Antibody variants against a Sodaliphilus pleomorphus PH domain-containing protein

The target is a PH domain-containing protein from Sodaliphilus pleomorphus, possibly one domain of it: MAYEFTASRVSGDGNAVFPDKLIITDEFVIYRKSRVIGYKETKIRLSSVGSVSVRQHLLFADIIIESKGGNVIVARGFSRGEAREIADLLEE

The starting antibody Fv, the first template, has a heavy chain (HC) and a light chain (LC), each numbered sequentially: VH: QITLKESGPTLVKPTQTLTLTCTFSGFSPTTGFIVDSWIRQPPGKALEWLALILNNDETYNNPSLKSRLTVTKDTSKNQVVLTMTNMDPVDTATYYCARIINEEDEAYWGQGTLVTVSS VL: DIQMTQSPSSLSTSVGDRVTITCRASQGIHNDLAWYQQKPGKAPKLLIYEASKLQSGVASRFSGSGSGTDFTFTISSLQPEDVATYFCQQLDPKNLTFGQGTKLEIK

The two are predicted to dock like this:
Amino acid sequence: MAYEFTASRVSGDGNAVFPDKLIITDEFVIYRKSRVIGYKETKIRLSSVGSVSVRQHLLFADIIIESKGGNVIVARGFSRGEAREIADLLEE
Amino acid sequence: QITLKESGPTLVKPTQTLTLTCTFSGFSPTTGFIVDSWIRQPPGKALEWLALILNNDETYNNPSLKSRLTVTKDTSKNQVVLTMTNMDPVDTATYYCARIINEEDEAYWGQGTLVTVSS
Amino acid sequence: DIQMTQSPSSLSTSVGDRVTITCRASQGIHNDLAWYQQKPGKAPKLLIYEASKLQSGVASRFSGSGSGTDFTFTISSLQPEDVATYFCQQLDPKNLTFGQGTKLEIK
Repeated sequence: MAYEFTASRVSGDGNAVFPDKLIITDEFVIYRKSRVIGYKETKIRLSSVGSVSVRQHLLFADIIIESKGGNVIVARGFSRGEAREIADLLEE
Repeated sequence: QITLKESGPTLVKPTQTLTLTCTFSGFSPTTGFIVDSWIRQPPGKALEWLALILNNDETYNNPSLKSRLTVTKDTSKNQVVLTMTNMDPVDTATYYCARIINEEDEAYWGQGTLVTVSS
Repeated sequence: DIQMTQSPSSLSTSVGDRVTITCRASQGIHNDLAWYQQKPGKAPKLLIYEASKLQSGVASRFSGSGSGTDFTFTISSLQPEDVATYFCQQLDPKNLTFGQGTKLEIK
């Protein structure tokens, strides 16, 4: 099964038109950050996830995923409920 | 120095469409995640959230009013506009706009404008 | 649709007293709750978010607690300037529902 979560904000990196996405598959968590043209993905194998934390703000939250190898995903603009669901899925 | 100002008609006849404009001033040109919303309060009664608009122009409307409400924004004028169709005397209220700057955990409110719906 | 029920609807008490106001959600909302103060003729002011986090610049006599469905707002020692109506609000961006409000007065 694959889960797909779409950020409630457009990326803050310049003039991106499309929101970022966080995708959780059986093997990976994938953060797809939108750019003006195309996107950039950061991919962390689930077995390599070291920590998951949620930084809550007034209405929306950030999810911070750190791999054992030092890679970091900072996924911004998800609802507080979505952030909890993402954290739960990754804490398997 | 930071202000939100609601503007529009103060008297509306039943069945007419209400259009209210919120004008923002004094905010820094920072890139914070901004959520703008409309709230109303009938005289002596509770606050009722109406709708919001996000940075990505996505909107969420109060489900009990959803088909009557439209929120748009004009970033060139620093404005957010509420349109509410088929007004009725029960819609008489003070209408507020508000802005949340999410990462700063800040909420700013306008002073409100009383809209009376009567024949 | 989640309903927020406040109690009491009004309260009259003395300067220096401890004030307790409750808010109940019809379904679990974790800690996604804010408390607002509204003085007569003024717009609401955010005091507390995330059920218990005090907004910057808000006096330490204000506090909030609870999670799930039951939430409490407390003024540890009532001051004259605290006369207002207090509202809770669910912090779900798809439906930012307010409670009915609690009117606080001084005897």

All structures and binding changes here are computed predictions, not laboratory observations.

1. LC E50 lies against target Q56 and R80, forming a salt bridge with the arginine, and LC P93 touches target F60. Does LC E50→L + LC P93→F at least match the template? Yes, it is predicted to surpass it, and becomes the new template. Both new side chains keep the same neighbours, although the salt bridge goes. An aromatic ring may suit target F60 better than proline does, but neither edit can be credited alone.

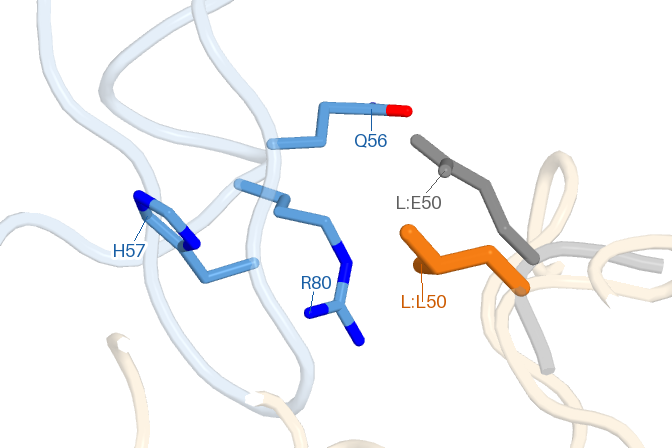
LC E50→L, with the old side chain gray, the new one orange, and target Q56, H57 and R80 blue. Here and below, any dashes link polar atoms that lie close in one sampled model; only those that persist from model to model count as bonds in the text.

2. The HC T31 backbone hydrogen-bonds to target R9, and LC L96 grazes target L59. Can I order HC T31→I + LC L96→V without worrying about losing binding? No, binding is expected to drop. The isoleucine only brushes target G12, the valine makes no lasting contact, and HC F33 shifts off target S8 and R9. A looser hold on that loop may be the cause.

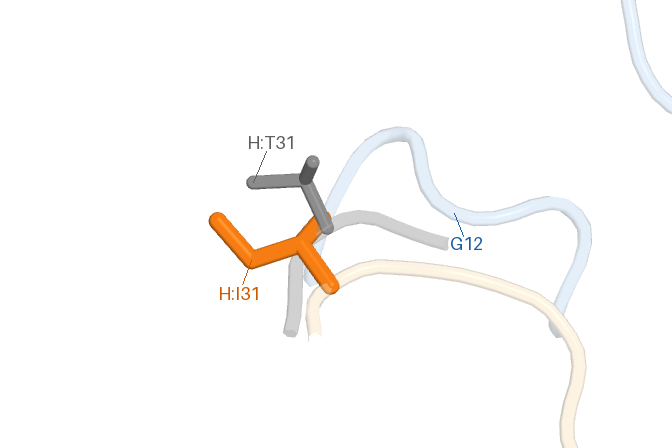
HC T31→I beside target G12.

3. LC H30 rests on target R84, and LC F93 on target F60. Might LC H30→Y + LC F93→P make this a weaker binder? Yes, a far weaker one in the prediction. The tyrosine moves to target G81, while the proline still meets F60. Salt bridges from LC D32 to target R84 and from HC E103 to target R9 disappear. Those losses and the missing phenyl ring could all contribute.

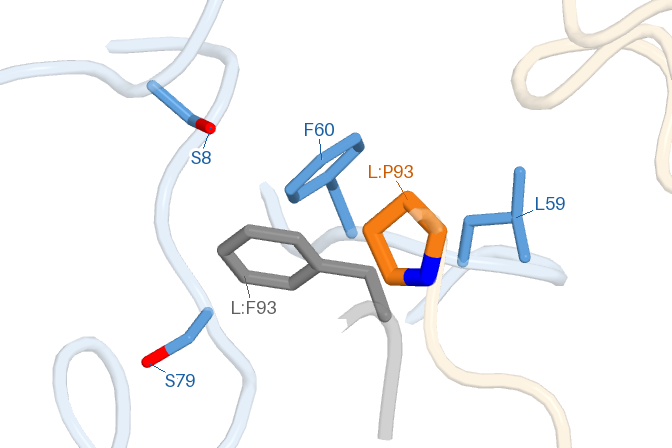
LC F93→P with target S8, L59, F60 and S79.

4. LC L50 sits against target Q56 and R80. Does LC L50→S improve binding? Yes, predicted binding improves, and this mutant becomes the template. The serine hydrogen-bonds to target R80, LC L91 settles against the same arginine, and HC D105 gains a hydrogen bond to target H57. A small hydroxyl side chain probably suits this polar patch better than a hydrophobic one.

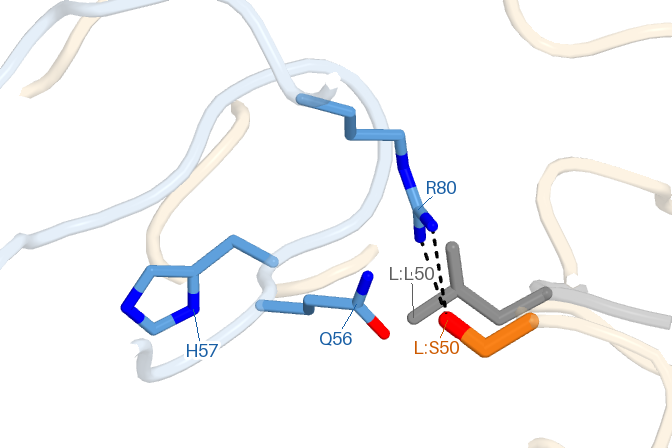
LC L50→S with target Q56, H57 and R80.

5. HC E106 only skims target L58, while LC S50 hydrogen-bonds to target R80. Is the binder improved by HC E106→A + LC S50→L? It appears not; computed binding worsens sharply. The leucine lies against target Q56 and R80 without the serine's bond, and HC D105 lets go of target H57. Undoing the previous edit probably explains part of the drop. The alanine still skims target L58, so its contacts reveal no further cost.

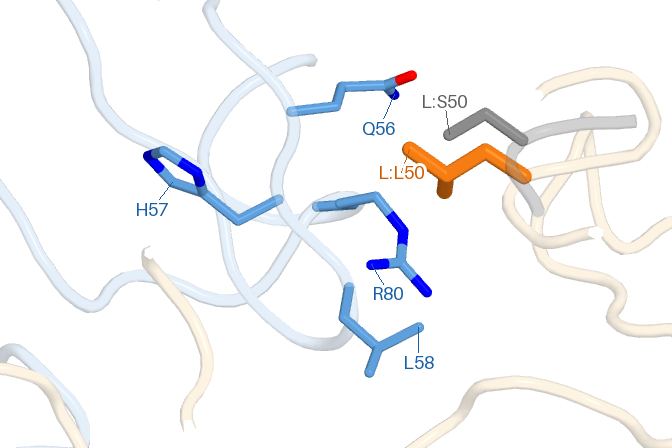
LC S50→L with target Q56, H57, L58 and R80.

6. HC I100 touches target L58 and L59, while HC N102 touches target H57 and F60 and hydrogen-bonds to the backbone of L59 and F60. I need a binder as good as the template, so does HC I100→M + HC N102→W clear that bar? No, it is predicted to fall far short. The methionine keeps both leucine contacts, but the tryptophan lies against target H57, D62 and R76, bonding to D62. HC D105 also loses its bond to the target L58 backbone. The new contacts seem a poor trade for the backbone bonds.

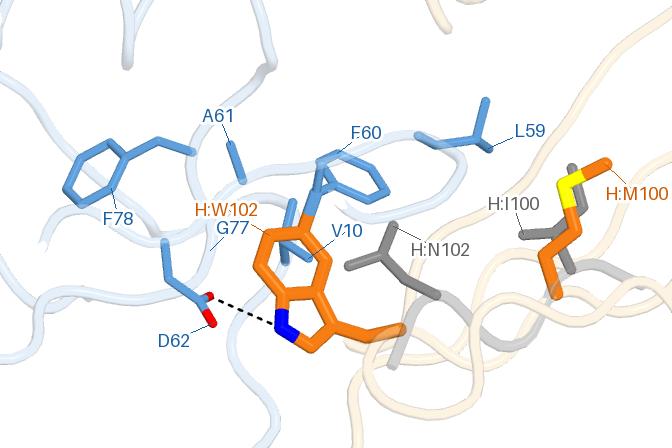
HC I100→M + HC N102→W with target residues including L59, F60 and D62.

7. HC F33 lies against target S8, R9 and F60, whereas HC D57 has no stable partner on the target. Can I order HC F33→L + HC D57→G without sacrificing binding? Yes, modelled binding holds about steady, though the template stays as it is. The leucine touches target S8, F60 and G77, and the glycine makes no lasting contact. This suggests that HC 33 can do its hydrophobic job without a ring.

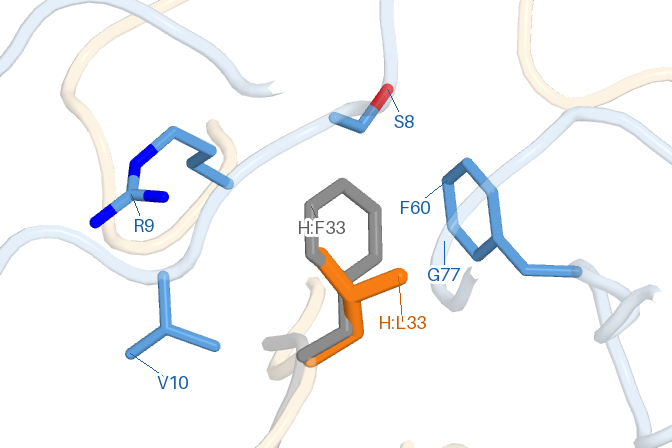
HC F33→L with target S8, R9, V10, F60 and G77.

8. LC S50 bonds to target R80, and LC L91 touches target L58, L59 and R80. Could you tell me whether LC S50→W + LC L91→N weakens the binder? Yes, it is predicted to be much weaker. The mutant cannot be placed reliably on the target, so its contacts are unknown. Tryptophan may crowd the polar patch, and asparagine may be a poor partner for the target's leucines.

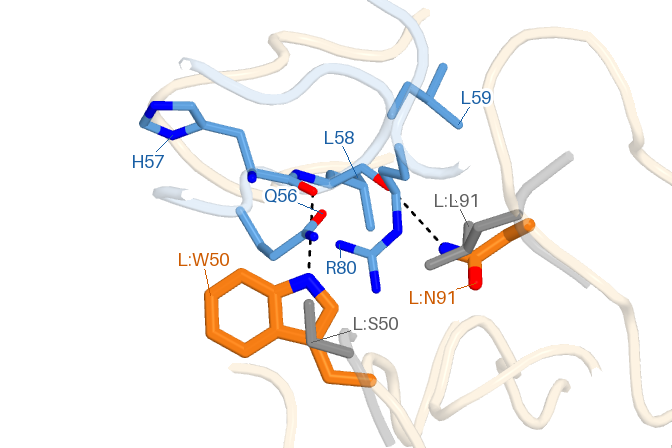
LC S50→W + LC L91→N with target Q56, H57, L58, L59 and R80.

9. HC F33 meets target S8, R9 and F60, and LC F93 meets target F60 and S79. Does HC F33→W + LC F93→W improve binding? No, it makes predicted binding far worse. Both tryptophans keep the old contacts, with HC W33 adding target G77 and LC W93 adding target S8. The contacts do not explain the drop, though two larger rings might fit awkwardly around target F60.

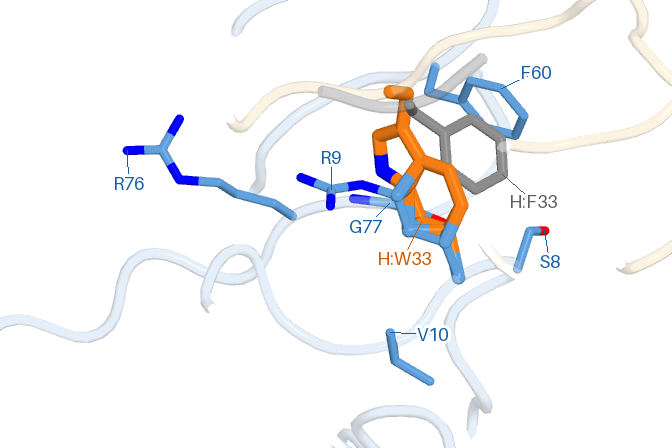
HC F33→W with target residues including S8, R9, F60 and G77.

10. HC N56 just reaches target S8 and V10, while HC N102 touches target H57 and F60 and bonds to the backbone of L59 and F60. Is the binder improved by HC N56→S + HC N102→D? It appears so from the prediction, and both edits enter the template. The aspartate bonds to the backbone of target L58, L59 and F60, and the serine rests on V10. HC N55 gains a bond to the target V10 backbone, and HC L54 meets target F60. A carboxylate is well suited to accepting bonds from successive backbone NH groups, although either edit could be responsible.

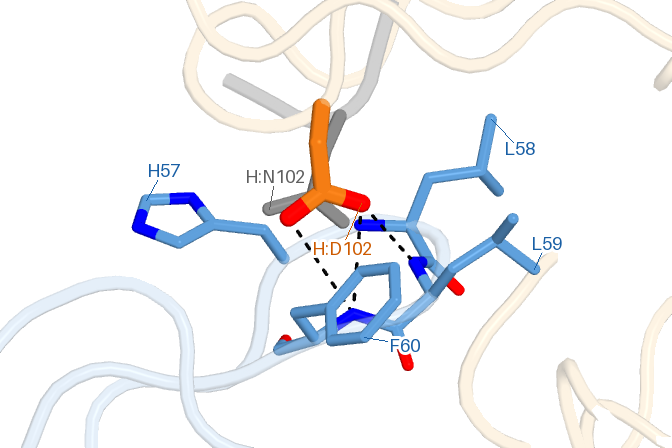
HC N102→D with target H57, L58, L59 and F60.

11. HC D102 bonds to the target backbone from L58 to F60, and HC D105 to that of L58. Is HC D102→M + HC D105→T at least as good as the template? No, its computed binding falls short. The methionine lies against target S8, R9 and F60, and the threonine against H57. Neither keeps the backbone bonds, which simple packing apparently does not replace.

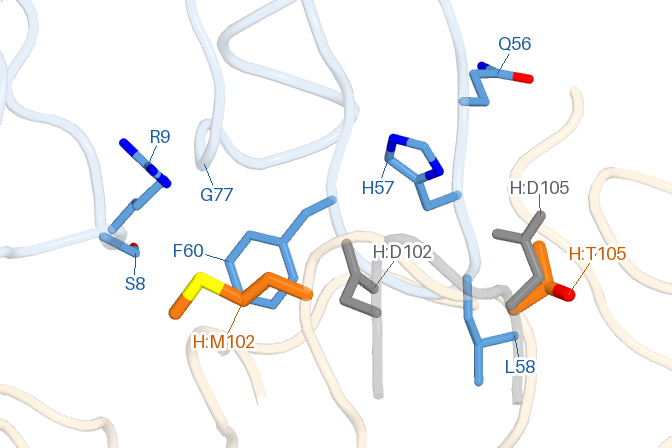
HC D102→M + HC D105→T with target residues including S8, R9, H57, L58 and F60.

12. HC F33 touches target S8, R9, F60 and G77, and LC D32 forms salt bridges with target R80 and R84. Can I safely order HC F33→R + LC D32→L? No, binding is expected to fall steeply. No trustworthy bound structure emerges, so the reasons are conjecture. Leucine cannot pair with the target's positive charges, and the new arginine may be repelled by target R9.

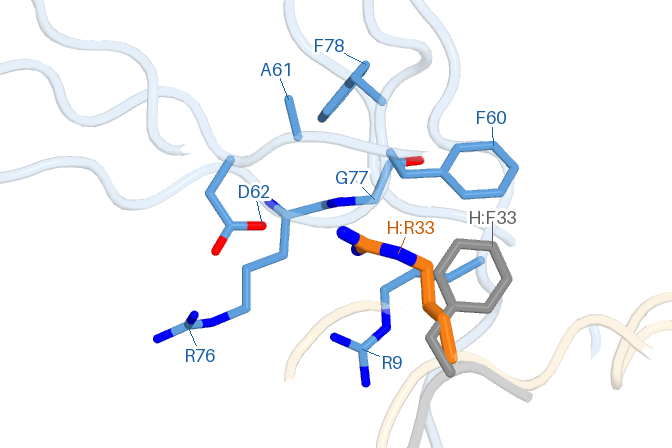
HC F33→R, overlaid on the template's pose, with target residues including R9, F60 and G77.

13. HC N55 bonds to the target V10 backbone, and HC E103 lightly touches target H57. Would HC N55→Y + HC E103→I make a weaker binder? Yes, the modelled binding is weaker. The tyrosine lies along target V10, S11 and G12, while the isoleucine touches target R76 and bonds to H57 through its own backbone. HC F33 leaves target S8, R9 and F60 for V10 and S11, a shift that may cost more than the new contacts return.

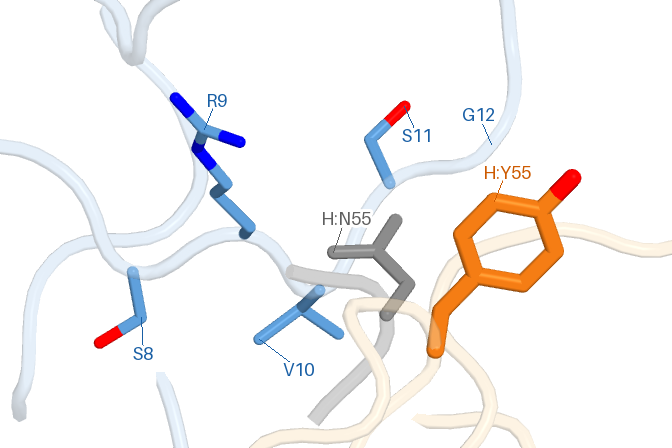
HC N55→Y with target S8, R9, V10, S11 and G12.

14. HC G32 brushes target R9, and LC S50 now bonds to both target Q56 and R80. Does HC G32→A + LC S50→N improve binding? No, the predicted effect is roughly neutral, and the template is kept. The alanine has no persistent contact, while the asparagine still bonds to target R80. Another compact polar residue can apparently stand in for serine.

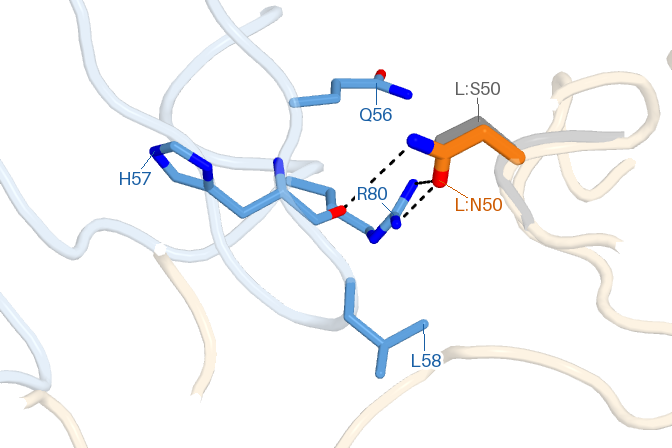
LC S50→N with target Q56, H57, L58 and R80.

15. HC F33 contacts target S8, R9, F60 and G77, and LC F93 contacts target F60 and S79. Is the binder improved by HC F33→D + LC F93→I? It appears not; predicted binding is much worse. The aspartate forms a salt bridge with target R9 and still touches F60, while the isoleucine meets target L59 and F60. HC N55 loses its bond to target V10. The charge pair probably cannot offset the thinner hydrophobic cover around target F60.

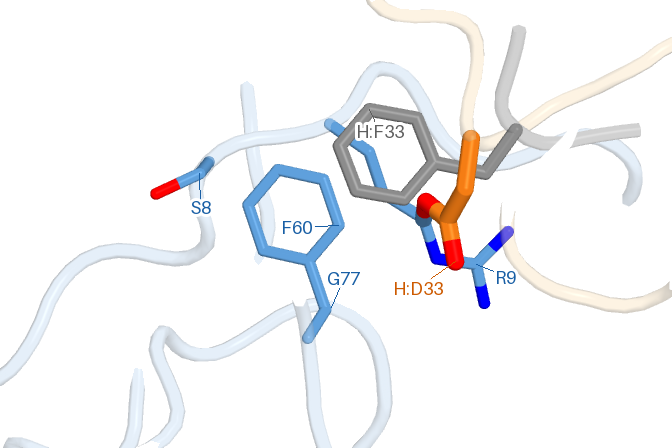
HC F33→D with target S8, R9, F60 and G77.

The best design is mutant 10, predicted to bind far better than the start, from which it differs by HC N56→S + HC N102→D + LC E50→S + LC P93→F: VH: QITLKESGPTLVKPTQTLTLTCTFSGFSPTTGFIVDSWIRQPPGKALEWLALILNSDETYNNPSLKSRLTVTKDTSKNQVVLTMTNMDPVDTATYYCARIIDEEDEAYWGQGTLVTVSS VL: DIQMTQSPSSLSTSVGDRVTITCRASQGIHNDLAWYQQKPGKAPKLLIYSASKLQSGVASRFSGSGSGTDFTFTISSLQPEDVATYFCQQLDFKNLTFGQGTKLEIK

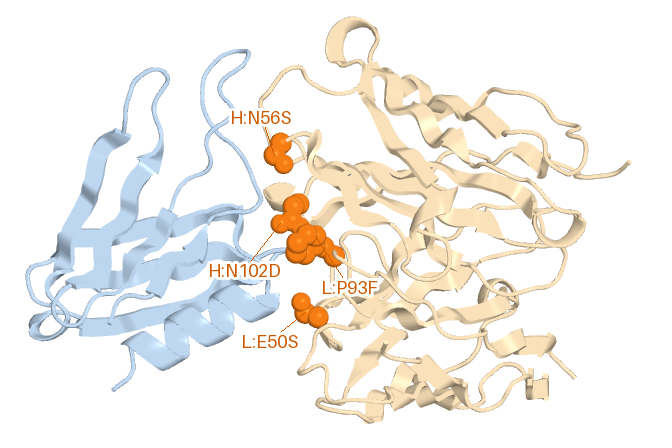
The whole final complex, with the target pale blue, the binder pale orange and the side chains that differ from the start as orange spheres.

What does this target want from a binder? The predictions favor holding its L58–F60 loop by both backbone and side chains. Aspartates at HC 102 and HC 105 bond to the backbone, while HC V35, HC I100, LC L46, LC Y49 and LC L91 cover the two leucines. Around target F60, they favor phenylalanine at LC 93 and phenylalanine or leucine at HC 33. Near target R80 and R84, they favor aspartate at LC 32 and a compact hydrogen-bonding residue, serine or asparagine, at LC 50. HC N55 and HC S56 hold target V10.

The predictions disfavor tryptophans at the heart of the interface, a charge at HC 33, and hydrophobic replacements for the residues that bond to the target's loop backbone or form its salt bridges. Most of these preferences rest on paired edits, and only serine over leucine at LC 50 is tested alone.